# Mutating an antibody Fv against a putative plasmid stabilisation protein

The target is a putative plasmid stabilisation system protein from Acetobacteraceae: MELIYEPAALRDLKGLPKADAKRIMEALRLVVDRYPQRQSFVTEMQGAPGYWRLRKGDWRAIYRQTGTTIEVIRIGKRGEIYE

The starting binder is an antibody Fv: VH: EVQLVESGGGLVQPGGSLRLSCAASGFTFSSRLMNWVRQAPGKGLEWVGEITNKFDSYTTHYAESVKGRFTISRDDSKNSLYLQMNSLKTEDTAVYYCARVGLVYSKKKGGHLIYLPWGQGTTVTVSS VL: DIVMTQTPLSLSVTPGQPASISCKSSQSLVLSDFLSLVNWVLQKPGQSPQRLIYEASKRYSGVPDRFSGSGSGTDFTLKISRVEAEDVGVYYCMQLLGLYTFGQGTKLEIK

Predicted structure:
Amino acid sequence: MELIYEPAALRDLKGLPKADAKRIMEALRLVVDRYPQRQSFVTEMQGAPGYWRLRKGDWRAIYRQTGTTIEVIRIGKRGEIYE
Amino acid sequence: EVQLVESGGGLVQPGGSLRLSCAASGFTFSSRLMNWVRQAPGKGLEWVGEITNKFDSYTTHYAESVKGRFTISRDDSKNSLYLQMNSLKTEDTAVYYCARVGLVYSKKKGGHLIYLPWGQGTTVTVSS
Amino acid sequence: DIVMTQTPLSLSVTPGQPASISCKSSQSLVLSDFLSLVNWVLQKPGQSPQRLIYEASKRYSGVPDRFSGSGSGTDFTLKISRVEAEDVGVYYCMQLLGLYTFGQGTKLEIK
């Protein structure tokens, strides 16, 4: 299982407080490291097959899972990113 | 297997225009953010710009050196990425690559690595 | 944009002697408390670029341990403890924290 941060997601992380960026990155690593175990903090998005939302506090990460690859597209606050 | 094939390069005078194309295969093109990257002769790689996917409303971002002159677009039905270059300058002379650029983490690899597919590119020469 | 500035731009080194290459960024490249998003690559003459160092200080598999990376924040260094003939080429530092940018390159030659 591989995790890819798209450039837009990396720029989003730069805009977060460093502690929050760390928490999001650690949560995303758990999704990869514990695969195929589904983590409680992720949910597949309705109407967007293969797209997932990761939740940590007020922060959300949107990723697409294709086979053994996870692609993080955007990271932002609750209510600001793909509800 | 991922393949990215650039085309449309050529010789053009300063102030001219060119449109580059990139044909993609071997991955779900419509879900990926796509990038243009260039390498001027004897220099390092320079990021040119990006276009997001339909899910992120196809937003674009550009390097300051090309903003206002270059436009990135995509056609997901054709698995194709485009770069419209206007008002070309001699400093735009480079090999242009379309790219899937990102930071890769793998437990097996024990860390974070830069992912930048290395293709053949298409050459743009801007000279009188 | 994050500017990456390499010094020196050229090195001429006697075989067996150490080499040191500096890379300075215009902004901090630390994404979390201890994750520095700086990579070093080498482009040998007539070859495709090869990976050397990731996360500022970690060697890729197969990279000799005479190569080491260090630094944090805005200041990063690549060191070669004993330069060998196969080390010739152009060394680049690069960052992915913002818009992708690369250092100007440092050409290493043997005296």

The site includes a helical surface running from Pro7 to Asp33, a strand from Glu2 to Tyr5, and the loop residue Glu6 between them. Other strands contribute Tyr51, Ile62, Arg64 and Glu71.

Binder residues are labelled VH or VL, and unlabelled residues belong to the target. Numbering runs sequentially along each chain and follows no antibody scheme. All structures and outcomes here are computed predictions, with no measurement of binding behind them.

## Round 1: VH Tyr105 to Phe

In CDR-H3, VH Tyr105 lies against Leu3, Arg29, Val32 and Asp33, with a backbone hydrogen bond to Leu3 and another hydrogen bond to Asp33. With Phe, predicted affinity falls sharply, so the starting design remains the current lead.

Phe keeps the Leu3 and Arg29 contacts but loses Val32 and Asp33. The missing hydroxyl probably anchors the ring to the Asp33 carboxylate.

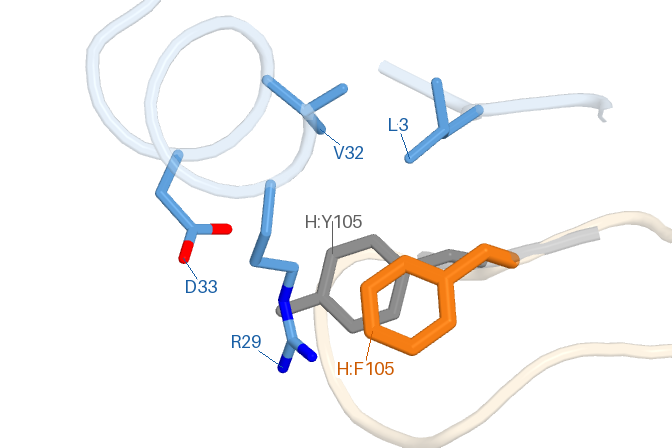
VH Tyr105 (gray) to Phe (orange), with target Leu3, Arg29, Val32 and Asp33 in blue. In every panel, a dashed line is a polar contact in that particular model; the text follows the consensus of the predictions, so the two can differ.

## Round 2: VH Gly102 to Asp, VL Leu97 to Tyr

VH Gly102 in CDR-H3 only grazes Ile4 and Tyr5, while VL Leu97 in CDR-L3 rests on Lys14. The pair is predicted to be harmful and is dropped.

The Asp meets Ile4 and the Tyr adds a backbone hydrogen bond with Lys14, but VH Ser31 loses its bond to Arg64. Neither mutation can be blamed alone.

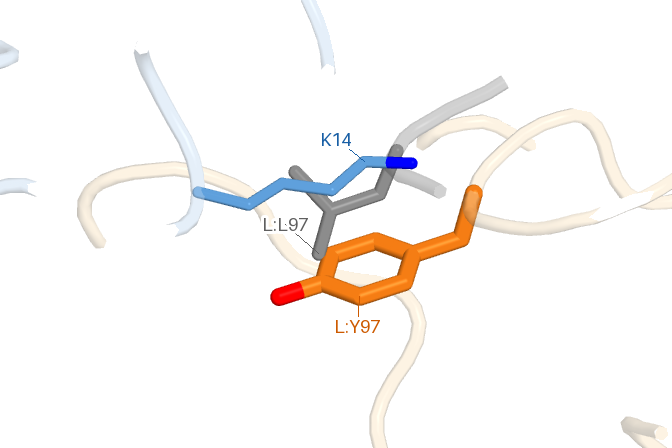
VL Leu97 to Tyr beside target Lys14.

## Round 3: VH His112 to Tyr

VH His112 in CDR-H3 sits against the helical Met25. The modelled interface improves with Tyr, and this design becomes the current lead.

Tyr keeps the contact, and its larger, less polar ring may suit methionine better. Gains elsewhere may also contribute, including a salt bridge from VL Asp33 to target Lys18.

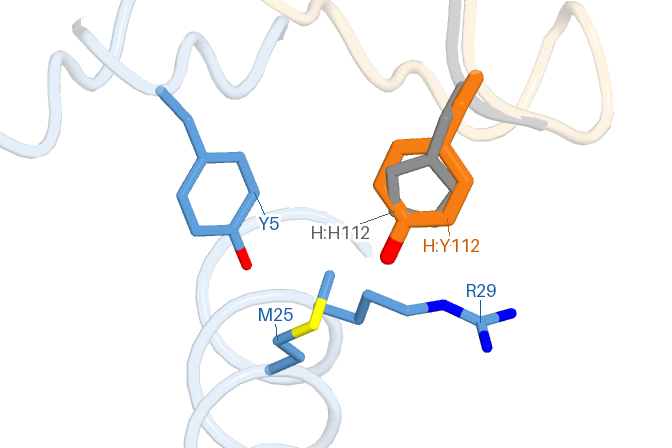
VH His112 to Tyr with target Tyr5, Met25 and Arg29.

## Round 4: VH Arg32 to Lys, VL Leu97 to Glu

VH Arg32 in CDR-H1 forms salt bridges with Glu6 and Glu71, and VL Leu97 touches Lys14. Together these mutations are expected to hurt badly, and both are discarded.

The new Lys bridges only to Glu71, while the new Glu hardly reaches the target. Arginine's broad guanidinium may span the acids better than an amine can, though either mutation could be responsible.

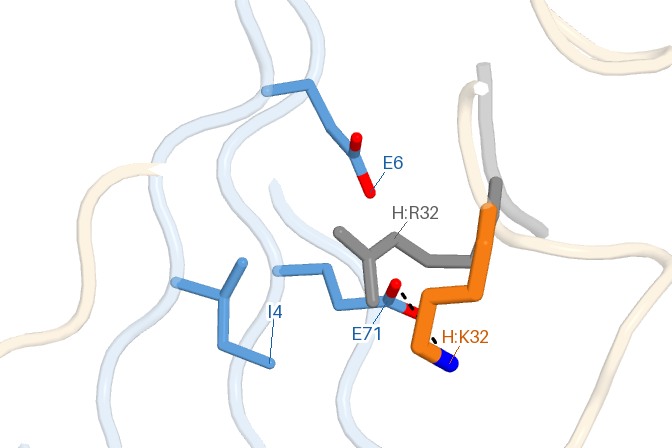
VH Arg32 to Lys near target Ile4, Glu6 and Glu71.

## Round 5: VH Val104 to Thr

VH Val104 in CDR-H3 lies along the strand at Glu2 and Ile4. Thr is predicted to be harmless, but brings no gain and is not kept.

Both contacts persist, probably because Thr has nearly the same branched shape.

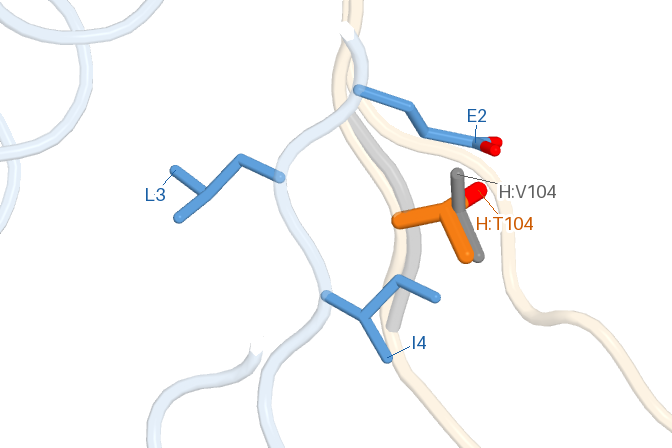
VH Val104 to Thr alongside target Glu2, Leu3 and Ile4.

## Round 6: VH Ser30 to Trp

VH Ser30 in CDR-H1 makes only glancing contact with Arg64. Predicted affinity decreases with Trp, so Ser stays.

The indole reaches Tyr51 and Arg64, but neighbouring VH Ser31 loses its Arg64 contact and the Lys18 salt bridge disappears. Accommodating the large ring may shift the whole Fv.

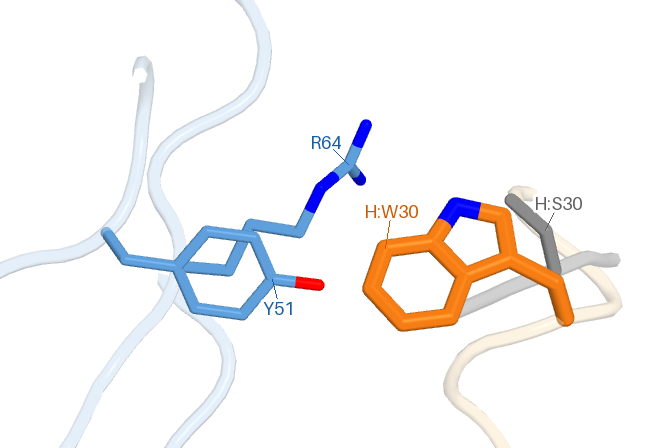
VH Ser30 to Trp with target Tyr51 and Arg64.

## Round 7: VL Leu31 to Phe

VL Leu31 in CDR-L1 nestles against the hydrophobic Leu13 and Met25. The modelled interface deteriorates, and the mutation is set aside.

Phe touches the same residues, while VL Gly98 and VL Leu99 lose their contacts with Arg11. A rigid ring may fit here only at the expense of CDR-L3.

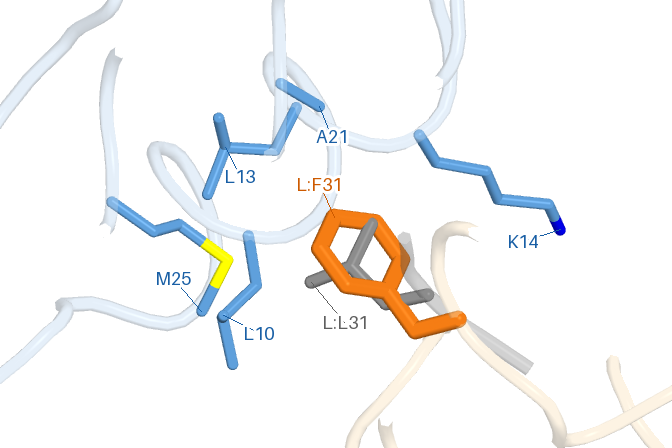
VL Leu31 to Phe among target Leu10, Leu13, Lys14, Ala21 and Met25.

## Round 8: VH Arg32 to Ser, VH Lys107 to Ile

VH Arg32 pairs with Glu6 and Glu71, and VH Lys107 in CDR-H3 leans on target Asp33. Predicted affinity falls steeply, leaving the current lead unchanged.

Ser scarcely reaches Glu6, while Ile contacts Val32 and Asp33. VH Arg100 takes over the salt bridges without rescuing the design. The position of the charge may matter, although removing Lys beside an acid could also cost something.

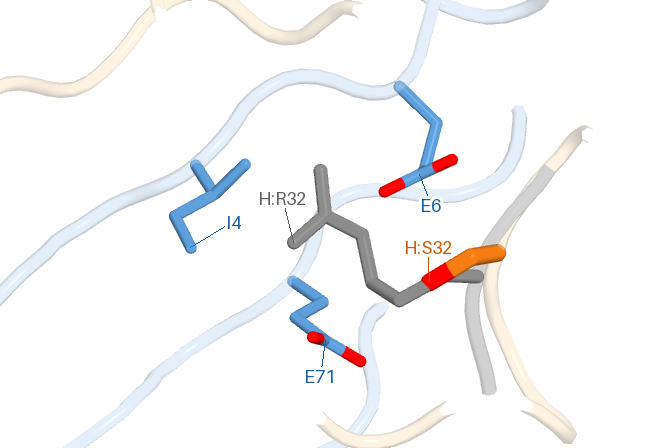
VH Arg32 to Ser near target Ile4, Glu6 and Glu71.

## Round 9: VH Arg32 to His, VL Gly98 to Asp

VH Arg32 engages the same glutamates, and VL Gly98 in CDR-L3 has a backbone hydrogen bond with Arg11. This combination is predicted to be very harmful and is rejected.

His offers only a hydrogen bond to Glu71, and Asp loses the Arg11 bond. Every replacement of VH Arg32 so far accompanies a large predicted loss, which suggests that it matters, but each comes with a second mutation.

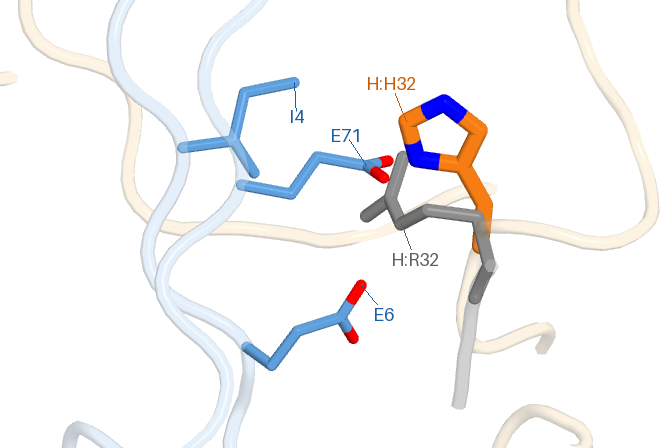
VH Arg32 to His near target Ile4, Glu6 and Glu71.

## Round 10: VH Tyr105 to Phe

This mutation recurs with VH Tyr112 now present, and VH Tyr105 still contacts Leu3, Arg29, Val32 and Asp33. Again predicted affinity decreases greatly, and Tyr is retained.

Phe loses Val32 and Asp33 as before. A new salt bridge from VH Lys107 to Asp33 does not compensate, strengthening the case for the hydroxyl.

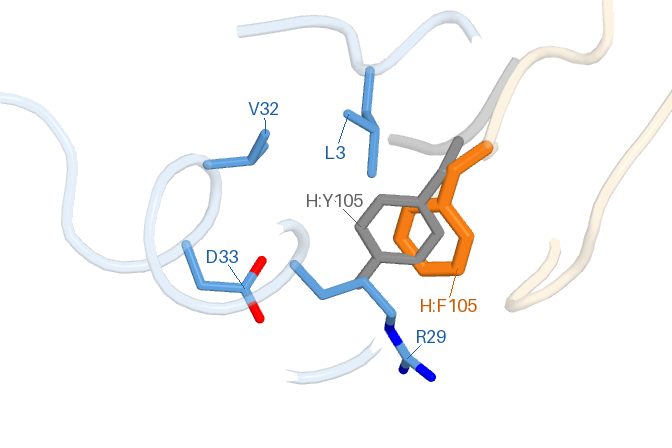
VH Tyr105 to Phe with target Leu3, Arg29, Val32 and Asp33.

## Round 11: VH Phe55 to Val

VH Phe55 in CDR-H2 sits among Met45, Tyr51, Ile62, Ile73 and Tyr82. Val is expected to hurt and is not adopted.

Only the Tyr51 contact survives. Val is hydrophobic too, but seems too short to cover this patch.

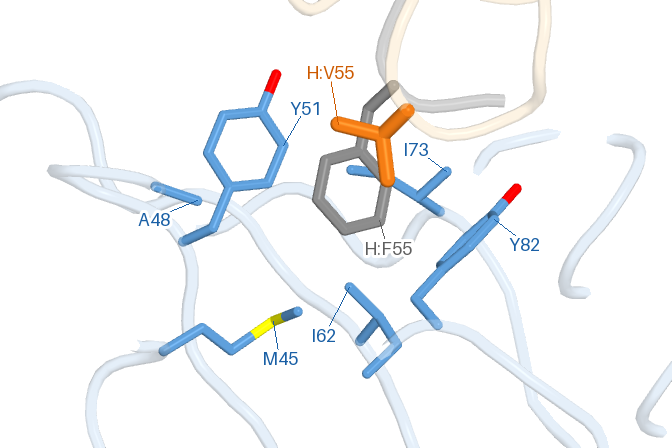
VH Phe55 to Val among target Met45, Tyr51, Ile62, Ile73 and Tyr82.

## Round 12: VH Tyr105 to Asn, VL Leu97 to Phe

VH Tyr105 links the strand at Leu3 with the helix at Asp33, while VL Leu97 contacts Lys14. The modelled interface deteriorates severely, and the current lead stands.

The complex cannot be placed reliably, so no new contacts can be read. Losing the tyrosine is a plausible cause, but the VL mutation may contribute.

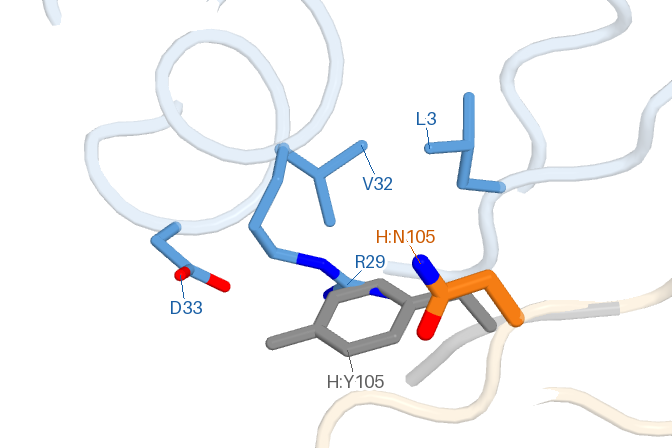
VH Tyr105 to Asn with target Leu3, Arg29, Val32 and Asp33.

## Round 13: VL Tyr100 to Leu

VL Tyr100 in CDR-L3 rests against Pro7. Predicted affinity holds roughly steady, and the mutation is not carried forward.

Leu makes no lasting target contact. The ring may contribute little, or a new hydrogen bond from VH Tyr112 to Arg29 may offset its loss.

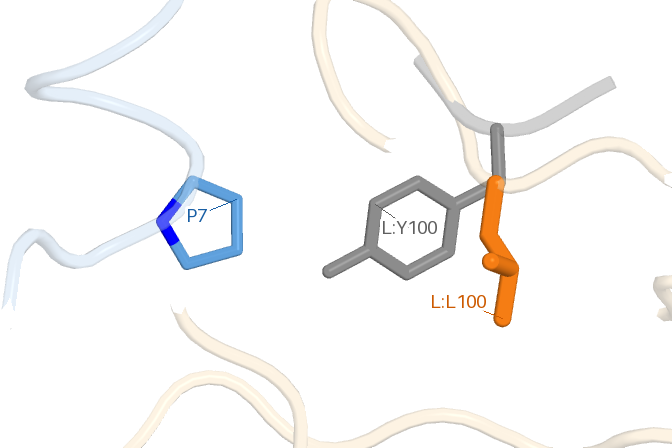
VL Tyr100 to Leu beside target Pro7.

## Round 14: VL Leu35 to Tyr

VL Leu35 in CDR-L1 just brushes Met25. The mutation is predicted to be harmless but no help, so Leu remains.

Tyr lies against Met25 and hydrogen bonds to Arg29. However, CDR-L3 loses contacts with Arg11 and Lys14, and VH Val104 leaves Glu2, so gains and losses may cancel.

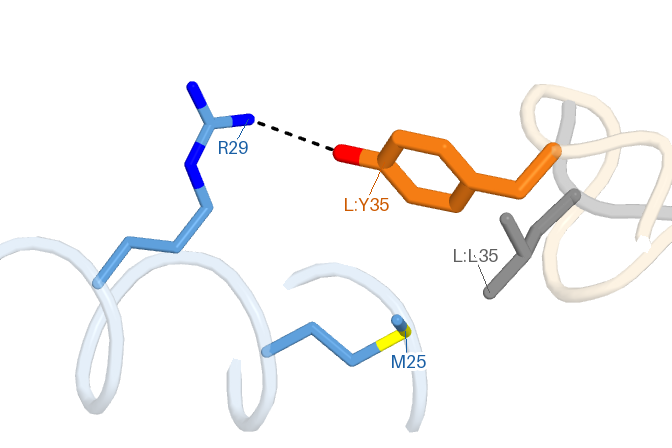
VL Leu35 to Tyr with target Met25 and Arg29.

## Round 15: VL Ser32 to Ala, VL Leu96 to Ile

VL Ser32 in CDR-L1 touches Lys22 and hydrogen bonds to its backbone, while VL Leu96 in CDR-L3 only skims Leu10. Predicted affinity rises, and both mutations join the current lead.

Ala gives up the hydrogen bond but fits against Ala21 and Lys22, and Ile reaches Leu10. Closer nonpolar contact is a likely reason, though the two effects cannot be separated.

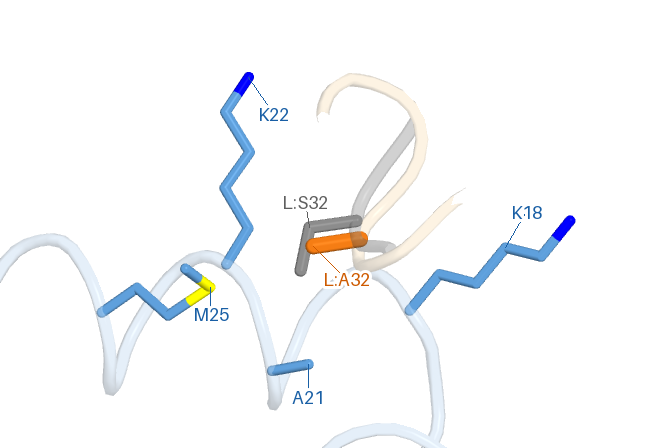
VL Ser32 to Ala near target Lys18, Ala21, Lys22 and Met25.

## Round 16: VH Arg100 to Glu

VH Arg100 in CDR-H3 has only marginal contact with Ile4. The charge reversal is predicted to be helpful and is kept.

Glu has no consistent target contact. VH Ser31 regains its hydrogen bond to Arg64, while VL Ile96 loses Leu10. These contacts do not clearly explain the gain.

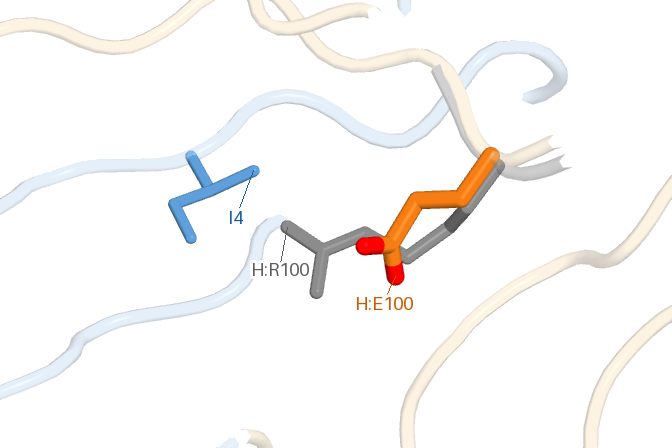
VH Arg100 to Glu near target Ile4.

## The resulting design

The best design carries VH Arg100 to Glu, VH His112 to Tyr, VL Ser32 to Ala and VL Leu96 to Ile. Its interface is modelled with confidence, and its predicted affinity is far above that of the start.

Its sequence is: VH: EVQLVESGGGLVQPGGSLRLSCAASGFTFSSRLMNWVRQAPGKGLEWVGEITNKFDSYTTHYAESVKGRFTISRDDSKNSLYLQMNSLKTEDTAVYYCAEVGLVYSKKKGGYLIYLPWGQGTTVTVSS VL: DIVMTQTPLSLSVTPGQPASISCKSSQSLVLADFLSLVNWVLQKPGQSPQRLIYEASKRYSGVPDRFSGSGSGTDFTLKISRVEAEDVGVYYCMQILGLYTFGQGTKLEIK

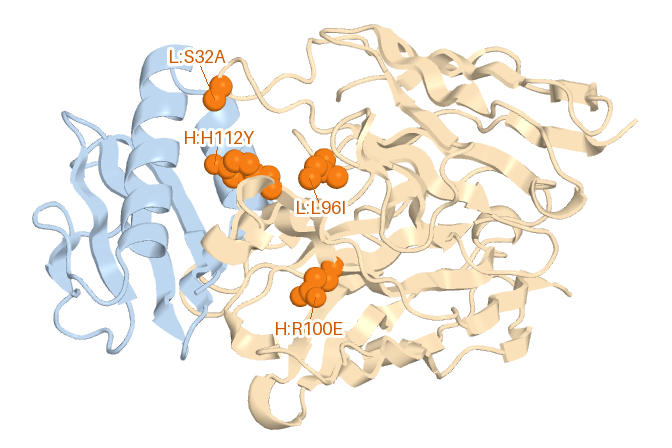
The whole final complex, with the target pale blue, the binder pale orange and the mutated side chains as orange spheres.

## What this target wants from a binder

The predictions favor Tyr at VH 105, with its hydroxyl reaching target Asp33, and a large hydrophobic ring at VH 55 for the patch around Tyr51. They also appear to favor Arg at VH 32 beside Glu6, though that evidence comes from paired mutations. The backbones of VH Leu103 and VH Tyr105 pair with the target strand, and VH 104 between them accepts Val or Thr.

On the helical surface, the models prefer Tyr at VH 112, Leu at VL 31, and Ala at VL 32 together with Ile at VL 96. Glu is favored over Arg at VH 100, probably indirectly.

The predictions argue against removing the VH 105 hydroxyl, shrinking VH 55, or placing bulky rings at VH 30 and VL 31. A new contact is best judged alongside whatever the rest of the interface gives up for it.